Interviewer: The target is the Post-SET domain-containing protein from Solirubrobacterales, and we begin from one starting binder.

Target sequence: MESRAERLALNEAAFRVANERAREWEERHQEMETELYLCECGDLSCPERIPLSREAYESVRSDSRRFFCAPGHQITDVETVIERHEHYVVVEKDPEVARLVTETDPRQP

Starting binder sequence: SEEEERLEKTIGIALFLADIIEDTESEKDKKILKSLIIQKAAYAENKEKVLEKLRKNGFEEIYELLKSYFQN

Co-folded model of the target and the binder:
Amino acid sequence: MESRAERLALNEAAFRVANERAREWEERHQEMETELYLCECGDLSCPERIPLSREAYESVRSDSRRFFCAPGHQITDVETVIERHEHYVVVEKDPEVARLVTETDPRQP
Amino acid sequence: SEEEERLEKTIGIALFLADIIEDTESEKDKKILKSLIIQKAAYAENKEKVLEKLRKNGFEEIYELLKSYFQN
Repeated sequence: MESRAERLALNEAAFRVANERAREWEERHQEMETELYLCECGDLSCPERIPLSREAYESVRSDSRRFFCAPGHQITDVETVIERHEHYVVVEKDPEVARLVTETDPRQP
Repeated sequence: SEEEERLEKTIGIALFLADIIEDTESEKDKKILKSLIIQKAAYAENKEKVLEKLRKNGFEEIYELLKSYFQN
């Protein structure tokens, strides 16, 4: 049914939904500051959460093709590392799945 | 141990997702998030511990969802 690239992109998009809802929850409640987000790699079993500043998180969300993951969790045959940081890398999904990750982006109209 | 640390991380993610699911109004997003918490818990080495923590923290509906899923 779905290609491997599409399946991985859907996993990452699901993590993005969770992180977006967490950010909205934090804004409304503002009790325990948490900047720990789910690692947005394609591995559904990944137990990692990653510290990002609010600004770093928003930078990733500025483009529907961008996701972040723990260093080494990127899958370079379906995405390209565009930033490397101490606790995470930012990846950009290949054009093959650009429409899919755009259509599933909570920030797209 | 490493197994215990991974389990604690998984429990943390499950509680995190449970909070978000209960706060989410969008049925489309809820469906995505419910699928995600099921899959995260399915990979847990000790699923019963995950279920126990969800129930103890008051996530009864999510507890029942996961319990029904893991019994079949």

Every structure and binding outcome discussed here is computed from modelled complexes of target and binder, not measured. The first candidate carries D19L, in the binder's helix 1. Can the D19L variant out-bind the starting design?

Designer: Yes, it is predicted to, so D19L is carried forward. D19 has no steady contact with the target, whereas L19 packs against the target's W25, a helix residue. My inference is that a greasy leucine suits a broad aromatic surface better than a charged aspartate does.

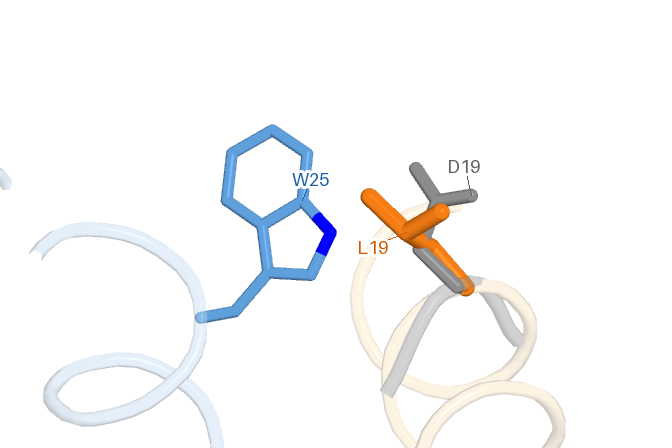
D19L on binder helix 1, with the old side chain in gray, the new one in orange and the target's W25 in blue. These views use one predicted model apiece and draw its polar contacts as dashes; the text follows the consensus of the predictions, so the two can differ.

Interviewer: Next is K40Q, in the binder's helix 2. Would that mutation tighten or loosen the grip on the target?

Designer: Tighten it, according to the prediction, and K40Q joins the best design so far. K40's side chain hydrogen-bonds to the backbone of L44 and C46 in a target loop and also packs on F15. Q40 keeps both hydrogen bonds but leans on S45 instead of F15. Nearby, the binder's L36 gains contact with L44, while I13 loses R49 and Y43 loses L44. With the hydrogen bonds unchanged, a likely reason is that a neutral side chain costs less to bury than a charged one.

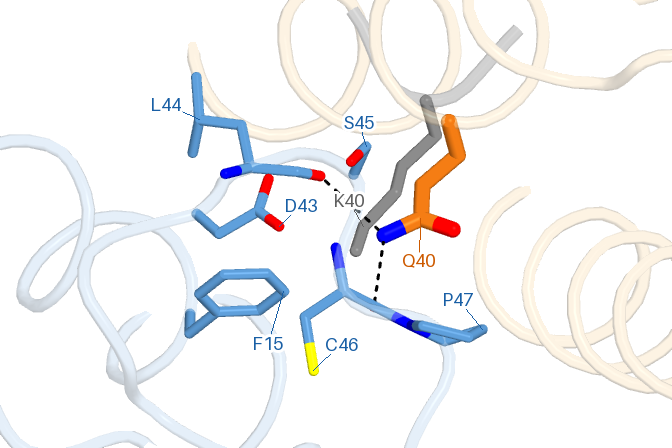
K40Q on binder helix 2, drawn with the target's F15, D43, L44, S45, C46 and P47.

Interviewer: Now L36Q, also in helix 2. Is this variant better, worse, or the same as the best design so far for binding the target?

Designer: Worse, and by a large margin in the prediction, so L36 stays. L36 sits against the target's F15 and L44. Q36 still touches F15 and picks up A14, but it loses L44. I infer that a polar amide is a poor match for this oily patch, even though it still makes contacts there.

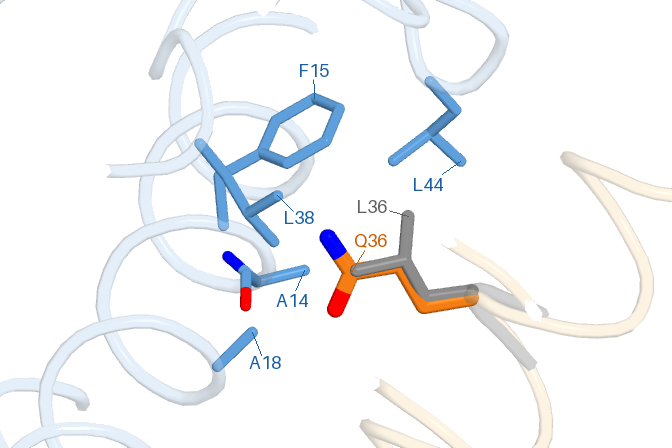
L36Q on binder helix 2, drawn with the target's A14, F15, A18, L38 and L44.

Interviewer: The following candidate has two mutations: L19I in helix 1 and E25F in the loop between the helices. Is the pair tolerated without loss of affinity?

Designer: Yes, tolerated, with predicted affinity about unchanged. Neither mutation is carried forward. I19 packs on W25 just as L19 does, and position 25 has no steady target contact with either side chain. The simplest inference is that one branched greasy residue stands in for another at 19, although a pair can't show what each mutation does alone.

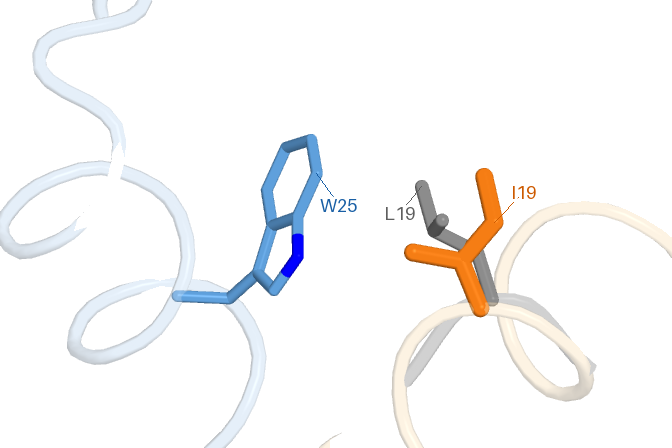
L19I on binder helix 1, drawn with the target's W25.

Interviewer: G12P comes next, in the middle of helix 1. Is it predicted to strengthen or weaken binding?

Designer: Predicted to weaken it, so G12 is kept. The contacts say little, since glycine and proline both make only slight contact with the target's R49. The likelier cause lies in the binder itself: proline generally disrupts the middle of a helix, and this helix carries much of the interface.

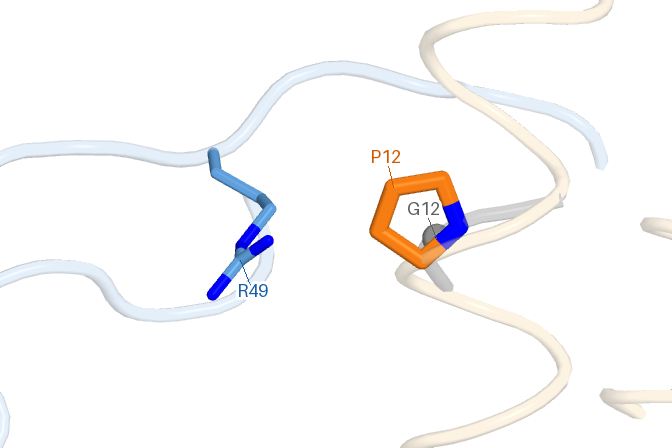
G12P on binder helix 1, drawn with the target's R49.

Interviewer: Then D23S, further along helix 1. Can that variant out-bind the best design so far?

Designer: No, the prediction is roughly a tie, and D23 stays. D23 packs on W25 and forms a salt bridge with the target's R28. S23 gives up both, though its backbone now hydrogen-bonds to R28. I'd infer that the salt bridge adds little overall, perhaps because both charges are also comfortable in water.

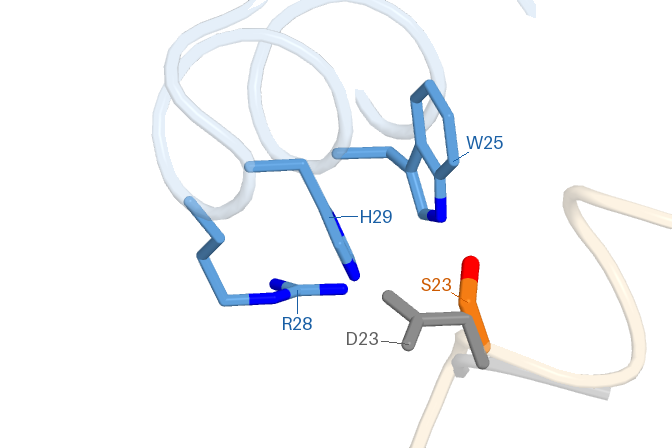
D23S on binder helix 1, drawn with the target's W25, R28 and H29.

Interviewer: L33Y is in helix 2. Would it tighten or loosen the grip on the target?

Designer: Loosen it, by the prediction, so L33 remains. L33 nestles against V17 and A18 on the target's helix. Y33 holds both and reaches R21 as well, but its neighbours pay: the binder's I20 loses A22 and W25, and D23 loses its packing on W25. D23 does gain a salt bridge with R21, and L36 gains A14. The added bulk of tyrosine probably disturbs the surrounding fit.

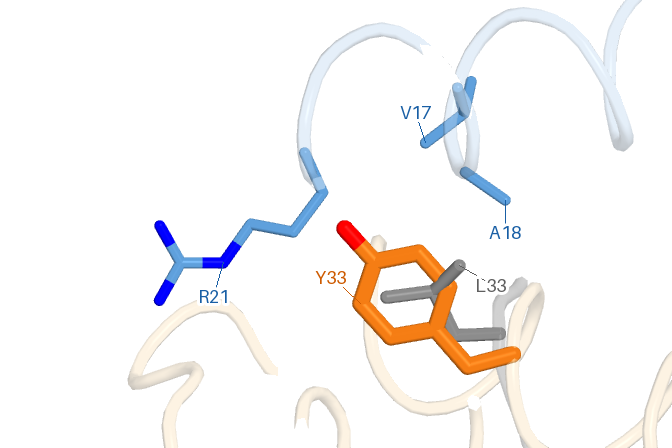
L33Y on binder helix 2, drawn with the target's V17, A18 and R21.

Interviewer: Back to position 40, this time with Q40D. Is this variant better, worse, or the same as the best design so far?

Designer: Worse, in the prediction, and Q40 is retained. The glutamine's hydrogen bonds to the backbone of L44 and C46 disappear, along with its packing on S45. D40 makes only a glancing contact with L44. L36 also loses L44, while F16 gains L38. Aspartate is shorter than glutamine and charged, which plausibly explains why it can't take over the same role.

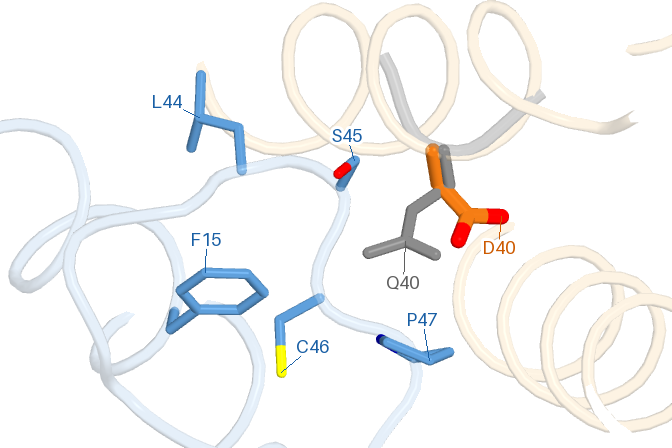
Q40D on binder helix 2, drawn with the target's F15, L44, S45, C46 and P47.

Interviewer: Another candidate changes that position again, combining Q40R with I13V in helix 1. Are these mutations tolerated without loss of affinity?

Designer: No, predicted affinity is lost, and heavily. Neither mutation is kept. R40 still hydrogen-bonds to the backbone of L44 and C46, but no longer packs on S45, and L36 again loses L44. V13 keeps I13's contacts with L38 and P47 and adds R49, while F16 gains L38. I lean towards the arginine as the problem, since it brings back a charge at 40, but this pair alone can't settle it.

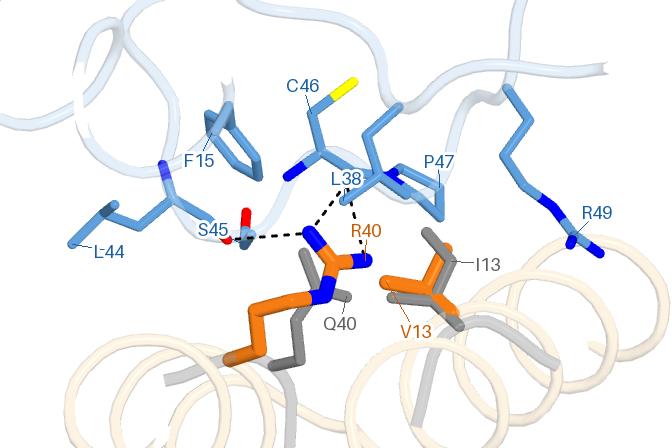
Q40R and I13V, drawn with the target's F15, L38, L44, S45, C46, P47 and R49.

Interviewer: D29L and I32L come together, both in helix 2. Is that variant predicted to strengthen or weaken binding?

Designer: Predicted to weaken it, so D29 and I32 stay. L29 keeps V17 and adds the target's T104. L32 keeps A14 but swaps V17 for L10, A13 and T104. K28 also reaches T104, I20 gains A18, and D23 gains a salt bridge with R21. Meanwhile, the binder's R6 loses its hydrogen bond to S45 and its packing on P47, and K9 loses its salt bridge with E48. It looks as if new greasy contacts at one end are bought with polar ones at the other, though I can't say which leucine is responsible.

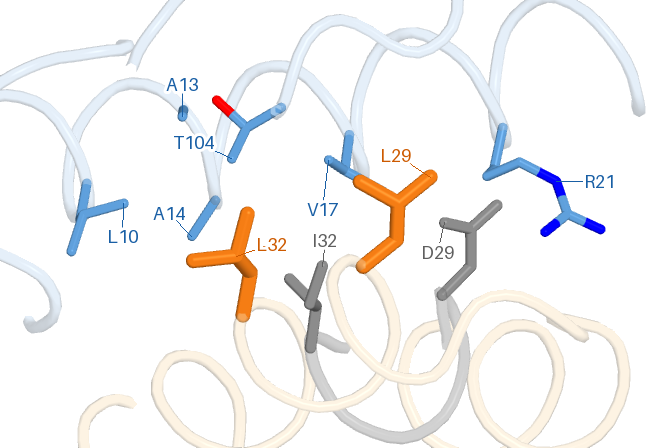
I32L and D29L on binder helix 2, drawn with the target's L10, A13, A14, V17, R21 and T104.

Interviewer: The next pair is K9Y and D23N, both in helix 1. Can this variant out-bind the best design so far?

Designer: No, it is predicted to fall short, and neither mutation is adopted. K9 packs on P47 and forms a salt bridge with E48. Y9 loses that bridge and only brushes P47. N23 still packs on W25, with a backbone hydrogen bond to R28 replacing the salt bridge. Elsewhere, G12's backbone hydrogen-bonds to R49 and F16 gains L38. Because D23S came out level without its salt bridge, I suspect the loss of lysine's charge opposite E48, but the two changes aren't separated.

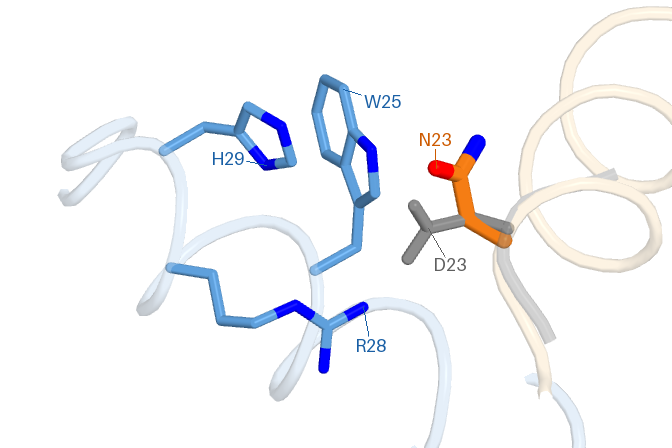
D23N on binder helix 1, drawn with the target's W25, R28 and H29.

Interviewer: Now R6I in helix 1 together with D29I in helix 2. Would they tighten or loosen the grip?

Designer: Loosen it, the prediction says, so R6 and D29 are kept. R6's side chain hydrogen-bonds to the backbone of S45 and packs on P47, whereas I6 has no steady target contact. I29 trades V17 for R21. D23 gains a salt bridge and a backbone hydrogen bond with R21, and I20 loses A22. Isoleucine's side chain can't hydrogen-bond, which may account for part of the loss, but D29I could contribute too.

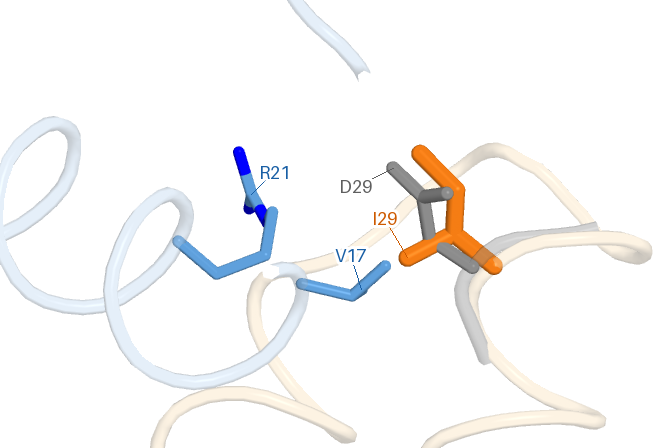
D29I on binder helix 2, drawn with the target's V17 and R21.

Interviewer: Position 23 returns with D23Y on its own. Is this variant better, worse, or the same as the best design so far?

Designer: About the same, in the prediction, so D23 stays. Y23 gives up the salt bridge with R28, keeps W25 and adds H29. Its aromatic ring probably makes up for the lost charge pairing by packing on those two aromatic residues.

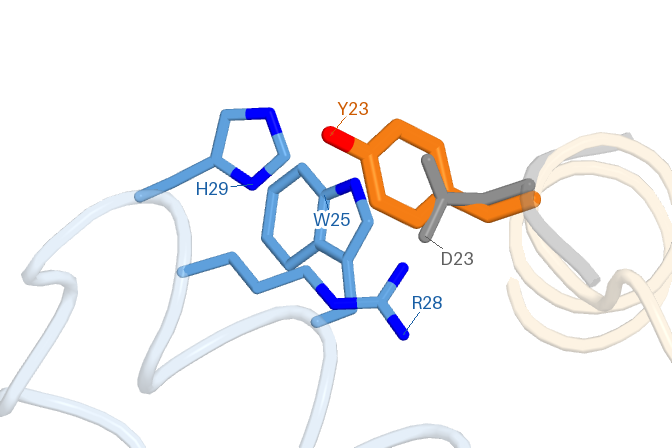
D23Y on binder helix 1, drawn with the target's W25, R28 and H29.

Interviewer: I13V appears again, now paired with Y43H in helix 2. Is the pair tolerated without loss of affinity?

Designer: Yes, and predicted affinity even improves, so both mutations are carried forward. V13 holds L38 and P47 and adds R49, while H43 packs on S45 just as Y43 does. The slimmer valine may fit a little better beside the strand residues, but the contacts don't show how the gain divides between the two. The result does suggest that I13V wasn't what sank the earlier pairing with Q40R.

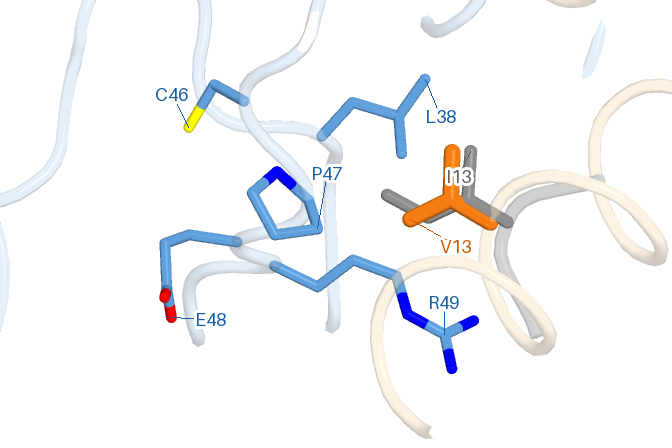
I13V on binder helix 1, drawn with the target's L38, C46, P47, E48 and R49.

Interviewer: L36F revisits helix 2. Is it predicted to strengthen or weaken binding?

Designer: Predicted to weaken it, by a large margin, and L36 is kept. Oddly, F36 touches more of the target: it keeps F15 and L44 and adds A14 and A18. The only listed loss is V13's contact with R49. The contacts alone don't explain so big a drop; my inference is that the phenylalanine is too bulky for the space.

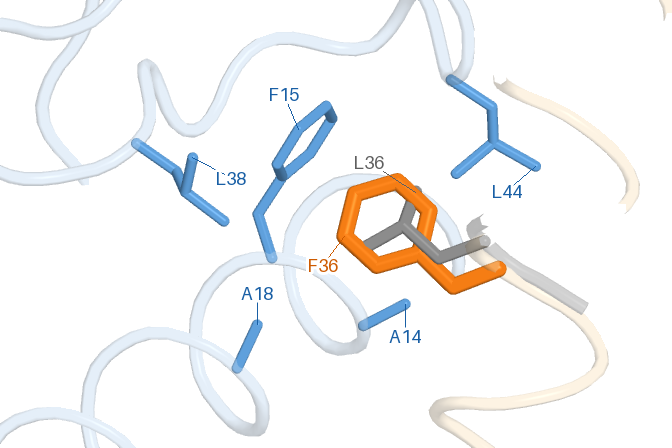
L36F on binder helix 2, drawn with the target's A14, F15, A18, L38 and L44.

Interviewer: And Q39Y, also in helix 2: can it out-bind the best design so far?

Designer: No, it roughly ties in the prediction, and Q39 stays. Q39 packs on L44; Y39 does the same and adds S45. The extra contact seems to bring no net benefit, perhaps because this position tolerates side chains of different sizes.

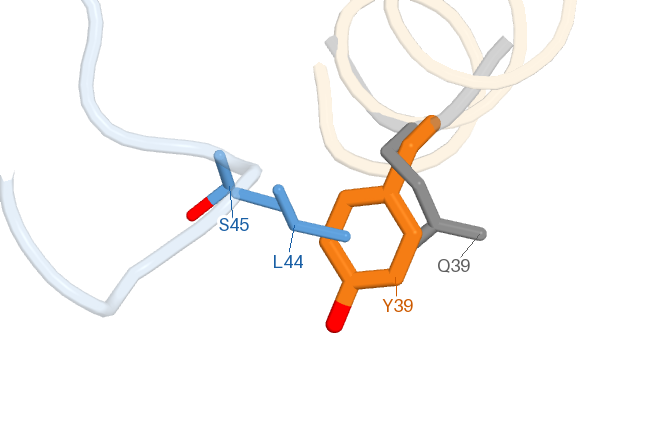
Q39Y on binder helix 2, drawn with the target's L44 and S45.

Interviewer: So which design ends up on top?

Designer: The one carrying D19L, K40Q, I13V and Y43H. It is predicted to bind far better than the starting design, though whether it really binds is unknown.

Final binder sequence: SEEEERLEKTIGVALFLALIIEDTESEKDKKILKSLIIQQAAHAENKEKVLEKLRKNGFEEIYELLKSYFQN

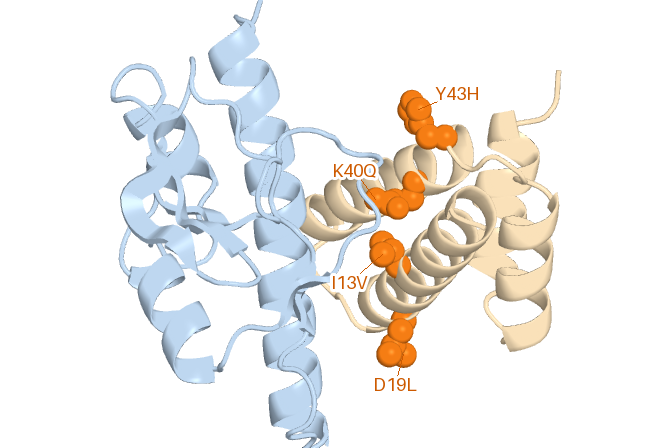
The whole final complex, with the target in pale blue, the binder in pale orange and the side chains that differ from the start as orange spheres.

Interviewer: What does this target want from a binder?

Designer: The predictions favor two helices with a greasy centre and polar contacts at the target's loop. In helix 2, position 36 wants leucine against F15 and L44: polar glutamine and bulky phenylalanine both fare far worse. Position 33 also favors leucine over tyrosine, beside V17 and A18. In helix 1, position 19 wants a greasy residue on W25, and valine at 13 suits L38, P47 and R49, though its benefit was only seen together with Y43H.

Interviewer: And the polar positions?

Designer: Position 40 favors a neutral glutamine bonded to the backbone of L44 and C46. Lysine and aspartate do worse there, and arginine probably does too, though it was tried only alongside I13V. Keeping R6 near S45 and P47, and K9 opposite E48, looks sensible, but their replacements came in pairs, as did those at 29 and 32. Positions 23 and 39 are more forgiving. Above all, the predictions favor avoiding proline at 12 and extra bulk at 33 and 36, and they warn against assuming that more contacts bring stronger predicted binding.